Design review of a nanobody against an HPt domain-containing protein

The starting design was a nanobody (VHH) modelled against a mostly helical site on an HPt domain-containing protein, with its CDR2 loop and neighbouring framework making most of the contacts. The outcomes and structures described here all came from computational prediction, and none was checked by experiment.

Target sequence: MIYNLDKINEMAEGDMDFINSVISVFLDEVPQDLEGLEAALGQQNYEQVYQLAHKIKPNVDLLGMEQTRAVALQIETLGKNEANMNEIQAVFPVLKKDIHQVVSELKKDFNL

Starting nanobody sequence: EVQLVESGGGLVQAGGSLRLSCVASGIDIGDHLMAWYRQPPGNERDWVATIYYGILLYADSVKGRFTVSRDNAKNTLYLQMNSLEPEDTATYYCWDKDNRIWGQGTLVTVSS

In silico complex, binder last:
Amino acid sequence: MIYNLDKINEMAEGDMDFINSVISVFLDEVPQDLEGLEAALGQQNYEQVYQLAHKIKPNVDLLGMEQTRAVALQIETLGKNEANMNEIQAVFPVLKKDIHQVVSELKKDFNL
Amino acid sequence: EVQLVESGGGLVQAGGSLRLSCVASGIDIGDHLMAWYRQPPGNERDWVATIYYGILLYADSVKGRFTVSRDNAKNTLYLQMNSLEPEDTATYYCWDKDNRIWGQGTLVTVSS
């Protein structure tokens, strides 16, 4: 598994409503944000790259995806500085792969 | 020293609205996971809403009626409560996950 629930279990103190809310928001929003981020890369739209990476980052953080969070932070920082689209494009496939993997795992693990 | 101080509670008729405030001092809450909990009379403390960066999460019982937000310039967390029901009667608590600190609570009473 590429994700773990350690952070959100600690927060929830056994409240499944909170945990299910985190999963639901992730599945509803993150794939669309990723698709938008990919489109922004194709348009060299640094502002959208920054905003969408910034939005994705806390979602993967809540699921304990520390390497994926680091990639999202790198993309966010490069987008904010309007620097080096080639570097963003080089690391973006890692983010895409990880998000596609976690979406598949979450759907399987939560019978969705 | 970090302190959280809730205010804005009171008596309101069913269908009414209240806005709760939680003022933090001693730390910047802008990047913290912050939450509202409530404790109905004679019951356990229940999760209500969470804000973490741009992520907004709500318990099913309040979704669509309550809105959590924060104002980083005022270091203040808000809970806008609309369409209040008698079942919303509780003491409402502000919580900072990063510091594991609770406020003192503010009482909300919803009369029919």

Residues are numbered sequentially along each chain, without an antibody numbering scheme. In CDR2, binder T50, Y52, Y53, I55 and L57 covered a largely hydrophobic surface around target F18, V22, V25, P58 and L62, and framework W47 lay beside them. Binder L33 in CDR1 and W95 and K97 in CDR3 gathered around target M11, while binder R100 formed a salt bridge with target E10. Each candidate carried mutations in the binder and was compared with the template, the best design up to that point.

The first candidate, Y52L/W95D/K97L, was predicted to bind far worse than the starting design. It had no reliable pose, so any explanation rests on the old contacts. Binder Y52 had lain against target P58 and L62 and hydrogen-bonded to D61, a bond that leucine cannot make. W95D also put a charge where a large ring had covered target M11.

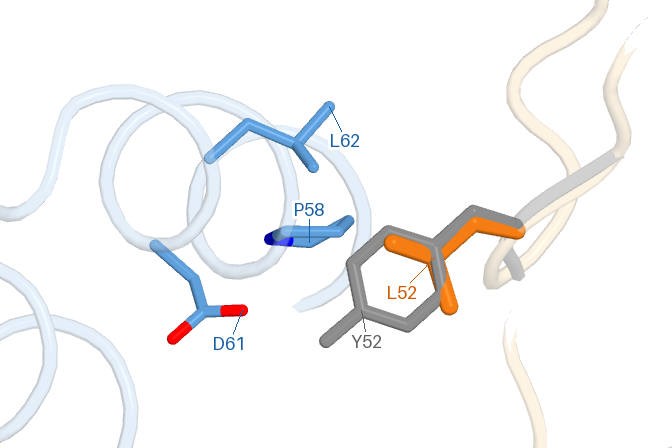
Y52L laid onto the earlier design's pose near target P58, D61 and L62, with the old side chain gray, the new one orange and target residues blue. In every panel, a dashed line is a polar contact in that particular model; the discussion ignores those that don't recur across predictions.

L33M/Y53R/R100S gave a large predicted loss, and its placement on the target was uncertain. The mutations altered a contact with target M11, replaced the ring that had rested on target H54 and P58, and removed the charge paired with target E10. Any of these could have contributed.

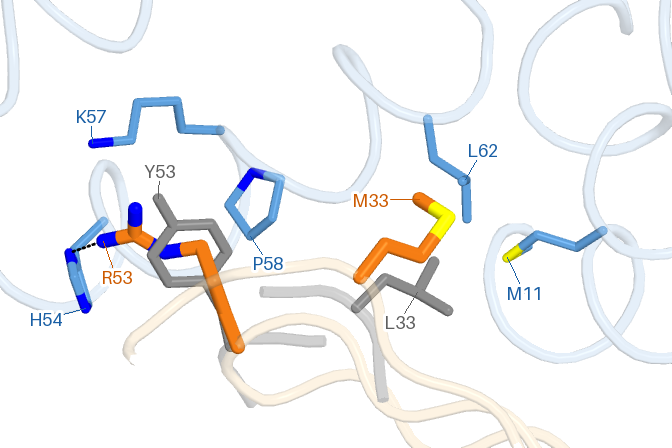
Y53R and L33M with target M11, H54, K57, P58 and L62.

Y52R/I55T/L57M was predicted to destabilize the complex severely. No dependable pose emerged. All three original side chains had covered the hydrophobic surface running from target F18 to P58, which probably offered little to a charged arginine or a smaller, polar threonine.

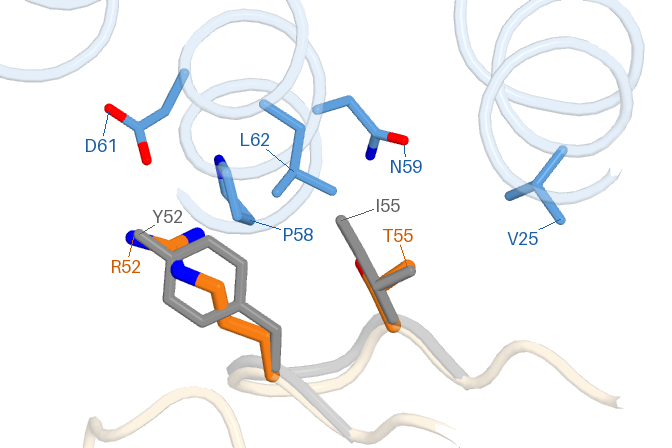
Y52R and I55T laid onto the earlier design's pose near target V25, P58, N59, D61 and L62.

With I55T/L56P/Y58R, the prediction was for worse binding, again without a settled pose. Binder L56 and Y58 had only grazed target V25 and S21, whereas I55 had packed against target P58 and N59. Threonine may have weakened that packing, and proline may have distorted CDR2.

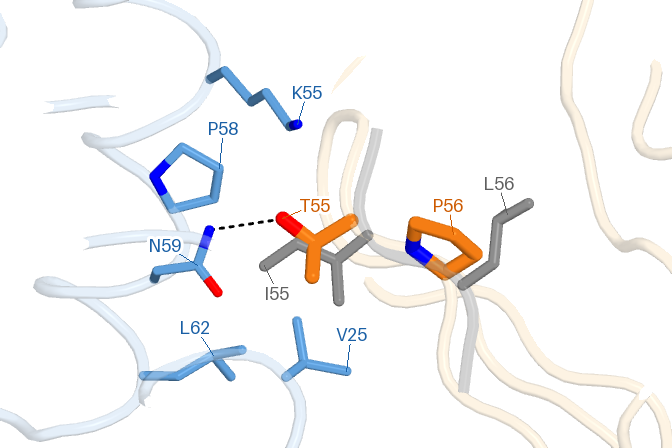
I55T and L56P with target V25, K55, P58, N59 and L62.

The L33W/Y53T candidate was predicted to bind much worse. It could not be placed with confidence. Tryptophan is considerably bulkier than the leucine that had touched target M11, and threonine is probably too short to replace the tyrosine against target H54 and P58.

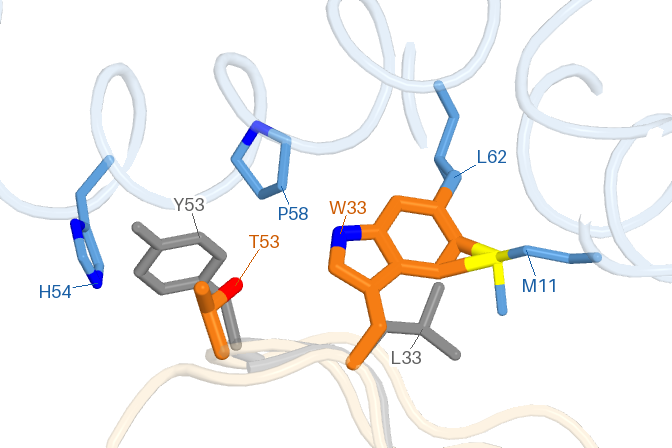
L33W and Y53T with target M11, H54, P58 and L62.

L33Y/K97L/R100A brought a steep predicted loss and no trustworthy pose. It changed two side chains that had touched target M11 and gave up the salt bridge to target E10. With three changes on one side of the interface, it said little about tyrosine at position 33 alone.

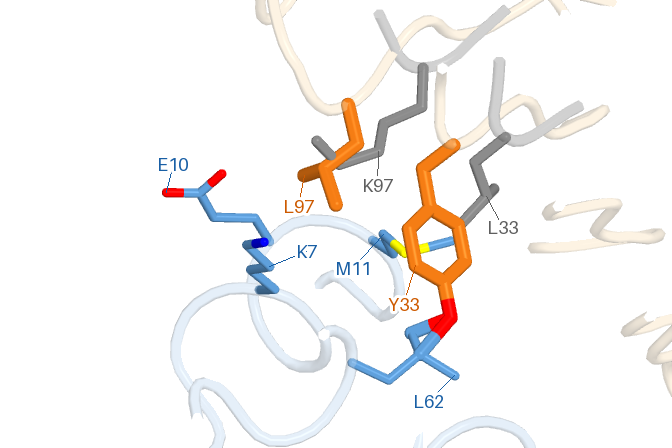
K97L and L33Y with target K7, E10, M11 and L62.

L33F/I55L/L57F was predicted to stabilize the complex and became the template. Where binder L33 had reached only target M11, F33 also touched F18 and L62. Binder F57 kept the contacts with target F18, S21, V22 and V25 and added L62, while L55 stayed against target P58 and N59. The two rings plausibly filled out the hydrophobic patch from either side, though no mutation was tested singly.

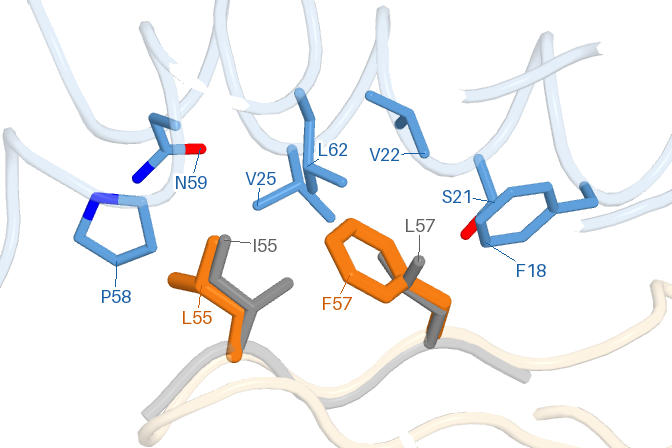
L57F and I55L with target F18, S21, V22, V25, P58, N59 and L62.

On this template, F33M/Y52G/Y53F produced a large predicted loss. Binder M33 retained only target M11, and G52 made no lasting contact, forfeiting both the tyrosine's packing and its hydrogen bond to target D61. Binder Y53 had touched target H54, K57 and P58, but F53 kept just P58. Thinner coverage of the central patch was the likely cost.

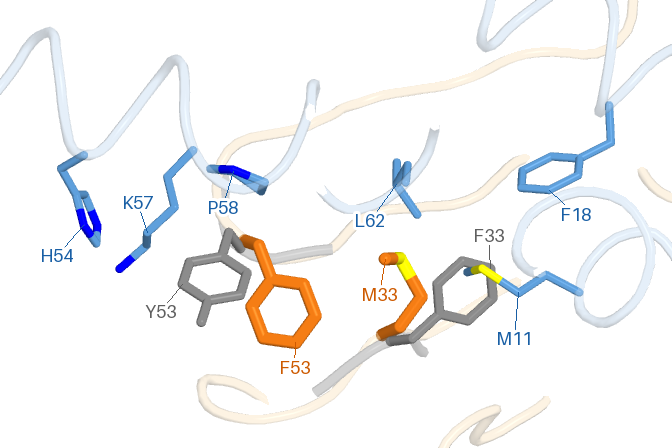
Y53F and F33M with target M11, F18, H54, K57, P58 and L62.

F33M/Y53L/L55I was predicted to bind worse than the template. Binder M33 held target M11 and F18 but missed L62, and L53 reached only target P58. Binder I55 had the same partners as the leucine it replaced, which pointed more toward the two lost rings. A new hydrogen bond from binder K97 to the backbone of target M11 apparently did not compensate.

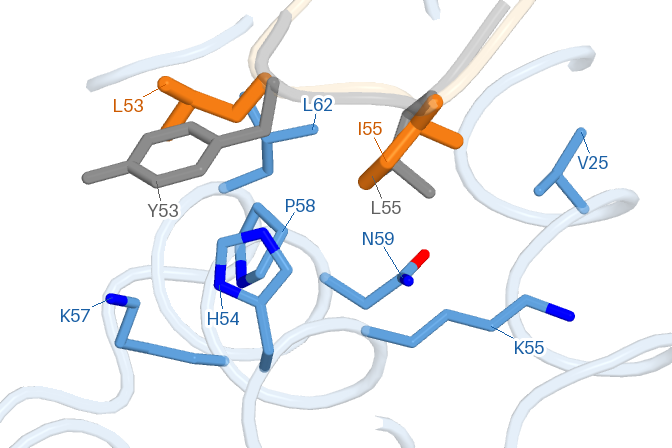
L55I and Y53L with target V25, H54, K55, K57, P58, N59 and L62.

For F33G/Y52H, the result was a predicted loss. Glycine gave up all the packing of binder F33. Binder H52 touched target M11 and L62 but lacked the tyrosine's contacts with P58 and D61, and binder Y53 slipped off target H54 and K57. The smaller ring seemed unable to cover for two missing aromatics.

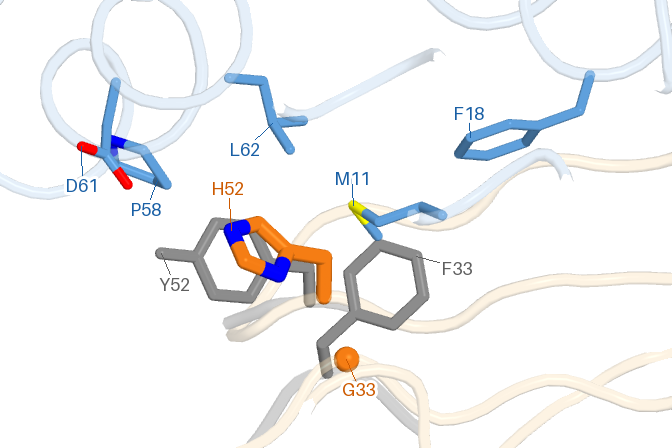
Y52H and F33G with target M11, F18, P58, D61 and L62.

L55A/F57I/A59R was predicted to destabilize the complex greatly. Binder A55 lost target N59, and I57 kept S21 and V25 but no longer reached F18, V22 or L62. Binder R59 did form a salt bridge with target D17, and the like-charge approach of binder D60 to D17 disappeared. Better charge pairing at the rim evidently could not offset the lost packing.

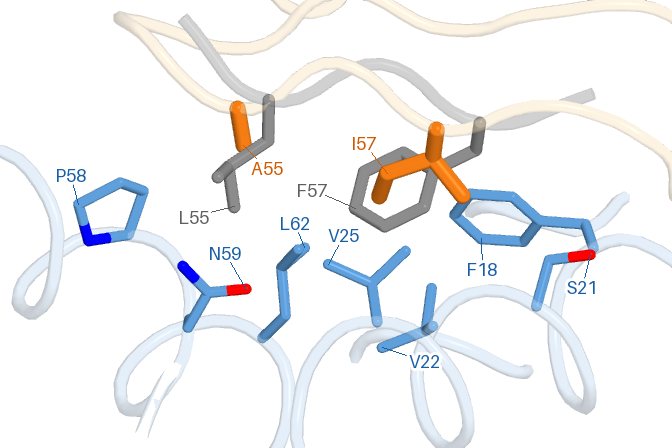
F57I and L55A with target F18, S21, V22, V25, P58, N59 and L62.

G54E/L56K/K97G gave a predicted gain and was carried forward as the template. Binder G54 had made no steady contact, but E54 packed against target H54 and hydrogen-bonded to it. Binder K56 had no regular partner, and G97 only brushed target M11, on which the lysine had packed. Binder Y37, W95 and R100 now hydrogen-bonded to the backbone of target A12, M11 and E10, respectively, so removing the lysine may have let this region settle closer. Binder Y53 lost target H54 and K57, and the like charges of binder D60 and target D17 were no longer close.

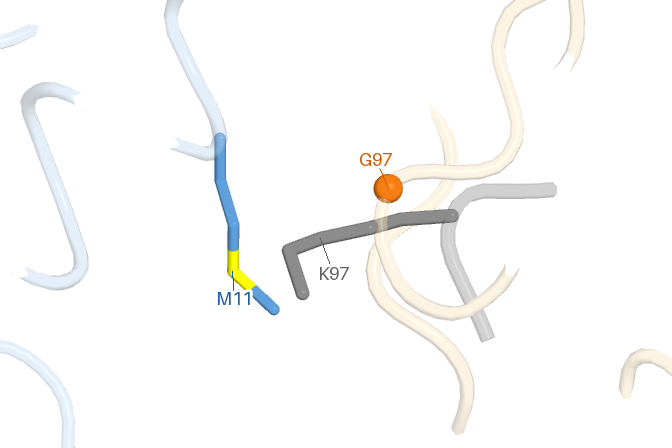
K97G with target M11.

T50V/E54H/L55H was predicted to bind far worse than this template, and the model found no convincing pose. It replaced the glutamate bonded to target H54, put a polar ring in place of the leucine on target P58 and N59, and removed a hydroxyl from the residue against target F18. Their separate effects could not be told apart.

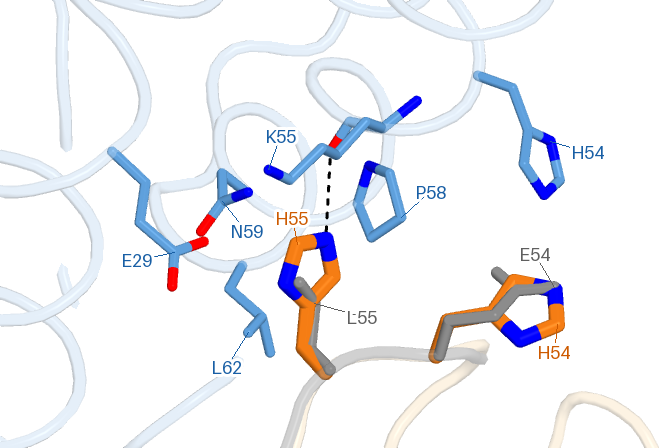
Binder mutations L55H and E54H with target E29, H54, K55, P58, N59 and L62.

G97R/R100K led to a predicted loss. Binder R97 formed a salt bridge with target E10 and packed on M11, but K100 had no steady contact, and the hydrogen bonds from binder Y37, W95 and R100 to the target backbone all vanished. This fitted the idea that a long side chain at position 97 held the region away from the target.

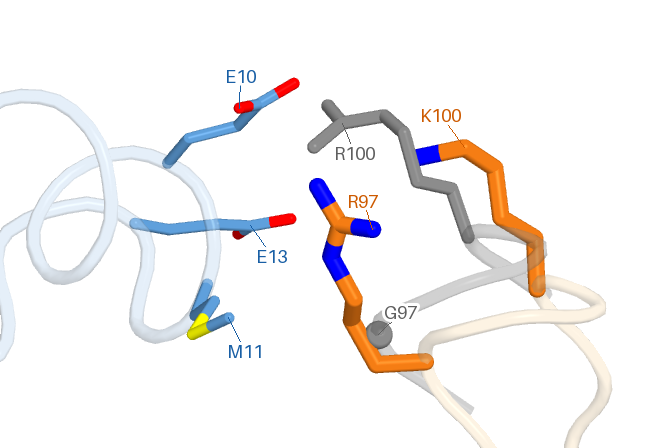
R100K and G97R with target E10, M11 and E13.

F33W/W95M was predicted to destabilize the complex substantially. Binder W33 touched target M11 and F18 but, despite its size, missed L62. Binder M95 lost the tryptophan's packing on target E13 and its bond to the M11 backbone, which needs a donor that methionine's side chain lacks. The bond from binder Y37 to target A12 went too, and binder D60 again came close to target D17.

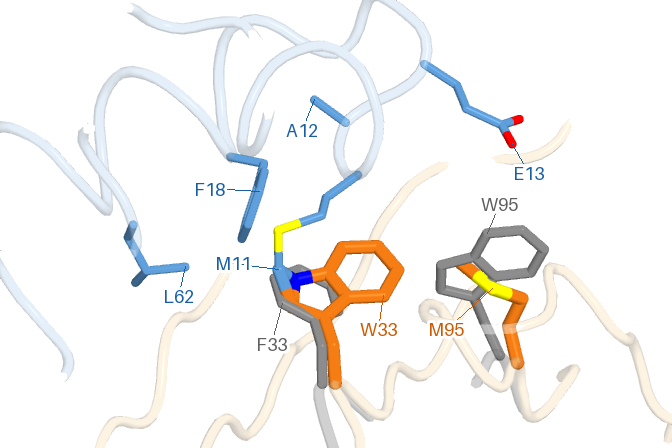
F33W and W95M with target M11, A12, E13, F18 and L62.

H32D/R100K was predicted to bind better, and both mutations were kept. Binder K100 packed against target E10 and formed a salt bridge with it, replacing the arginine's backbone hydrogen bond. The same lysine had found no partner alongside binder R97, perhaps because that arginine occupied E10. Binder position 32 made no steady contact before or after, so the contacts did not explain any contribution from it.

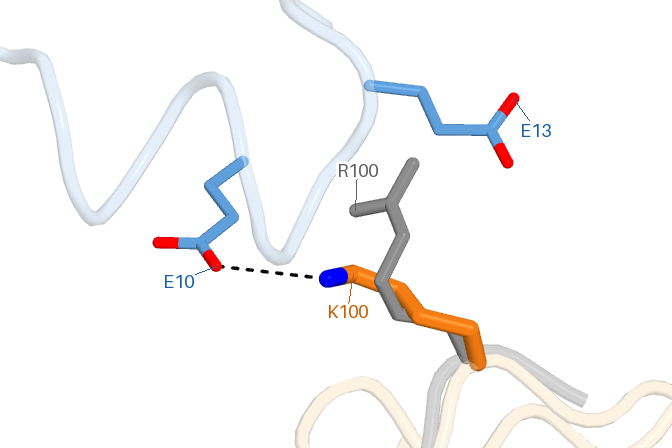
R100K with target E10 and E13.

This last candidate was the best overall. It carried H32D/L33F/G54E/I55L/L56K/L57F/K97G/R100K, had a confidently modelled interface and was predicted to bind far better than the starting design.

Final nanobody sequence: EVQLVESGGGLVQAGGSLRLSCVASGIDIGDDFMAWYRQPPGNERDWVATIYYELKFYADSVKGRFTVSRDNAKNTLYLQMNSLEPEDTATYYCWDGDNKIWGQGTLVTVSS

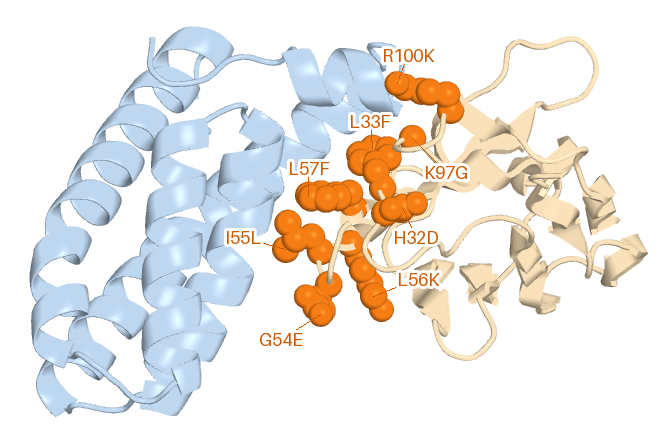
The whole final complex, with the target pale blue, the binder pale orange and side chains that differ from the start shown as orange spheres.

Overall, the predictions favored broad aromatic coverage of target M11, F18, V22, V25, P58 and L62. Phenylalanines at binder positions 33 and 57 each reached both F18 and L62, and Y52 combined packing with a hydrogen bond to target D61. Binder W47 and T50 supported the contact with F18, and Y53 and L55 covered P58. Around this core, the favored design had a glutamate at 54 for target H54, a lysine at 100 for target E10, and Y37 and W95 bonded to the target backbone beside a glycine at 97.

The predictions disfavored candidates that shrank the central side chains or made them polar, replaced Y52 or W95, put tryptophan at 33, or gained a salt bridge while losing packing or backbone hydrogen bonds. Because every candidate combined mutations, these preferences are better supported as combinations than as rules for single positions.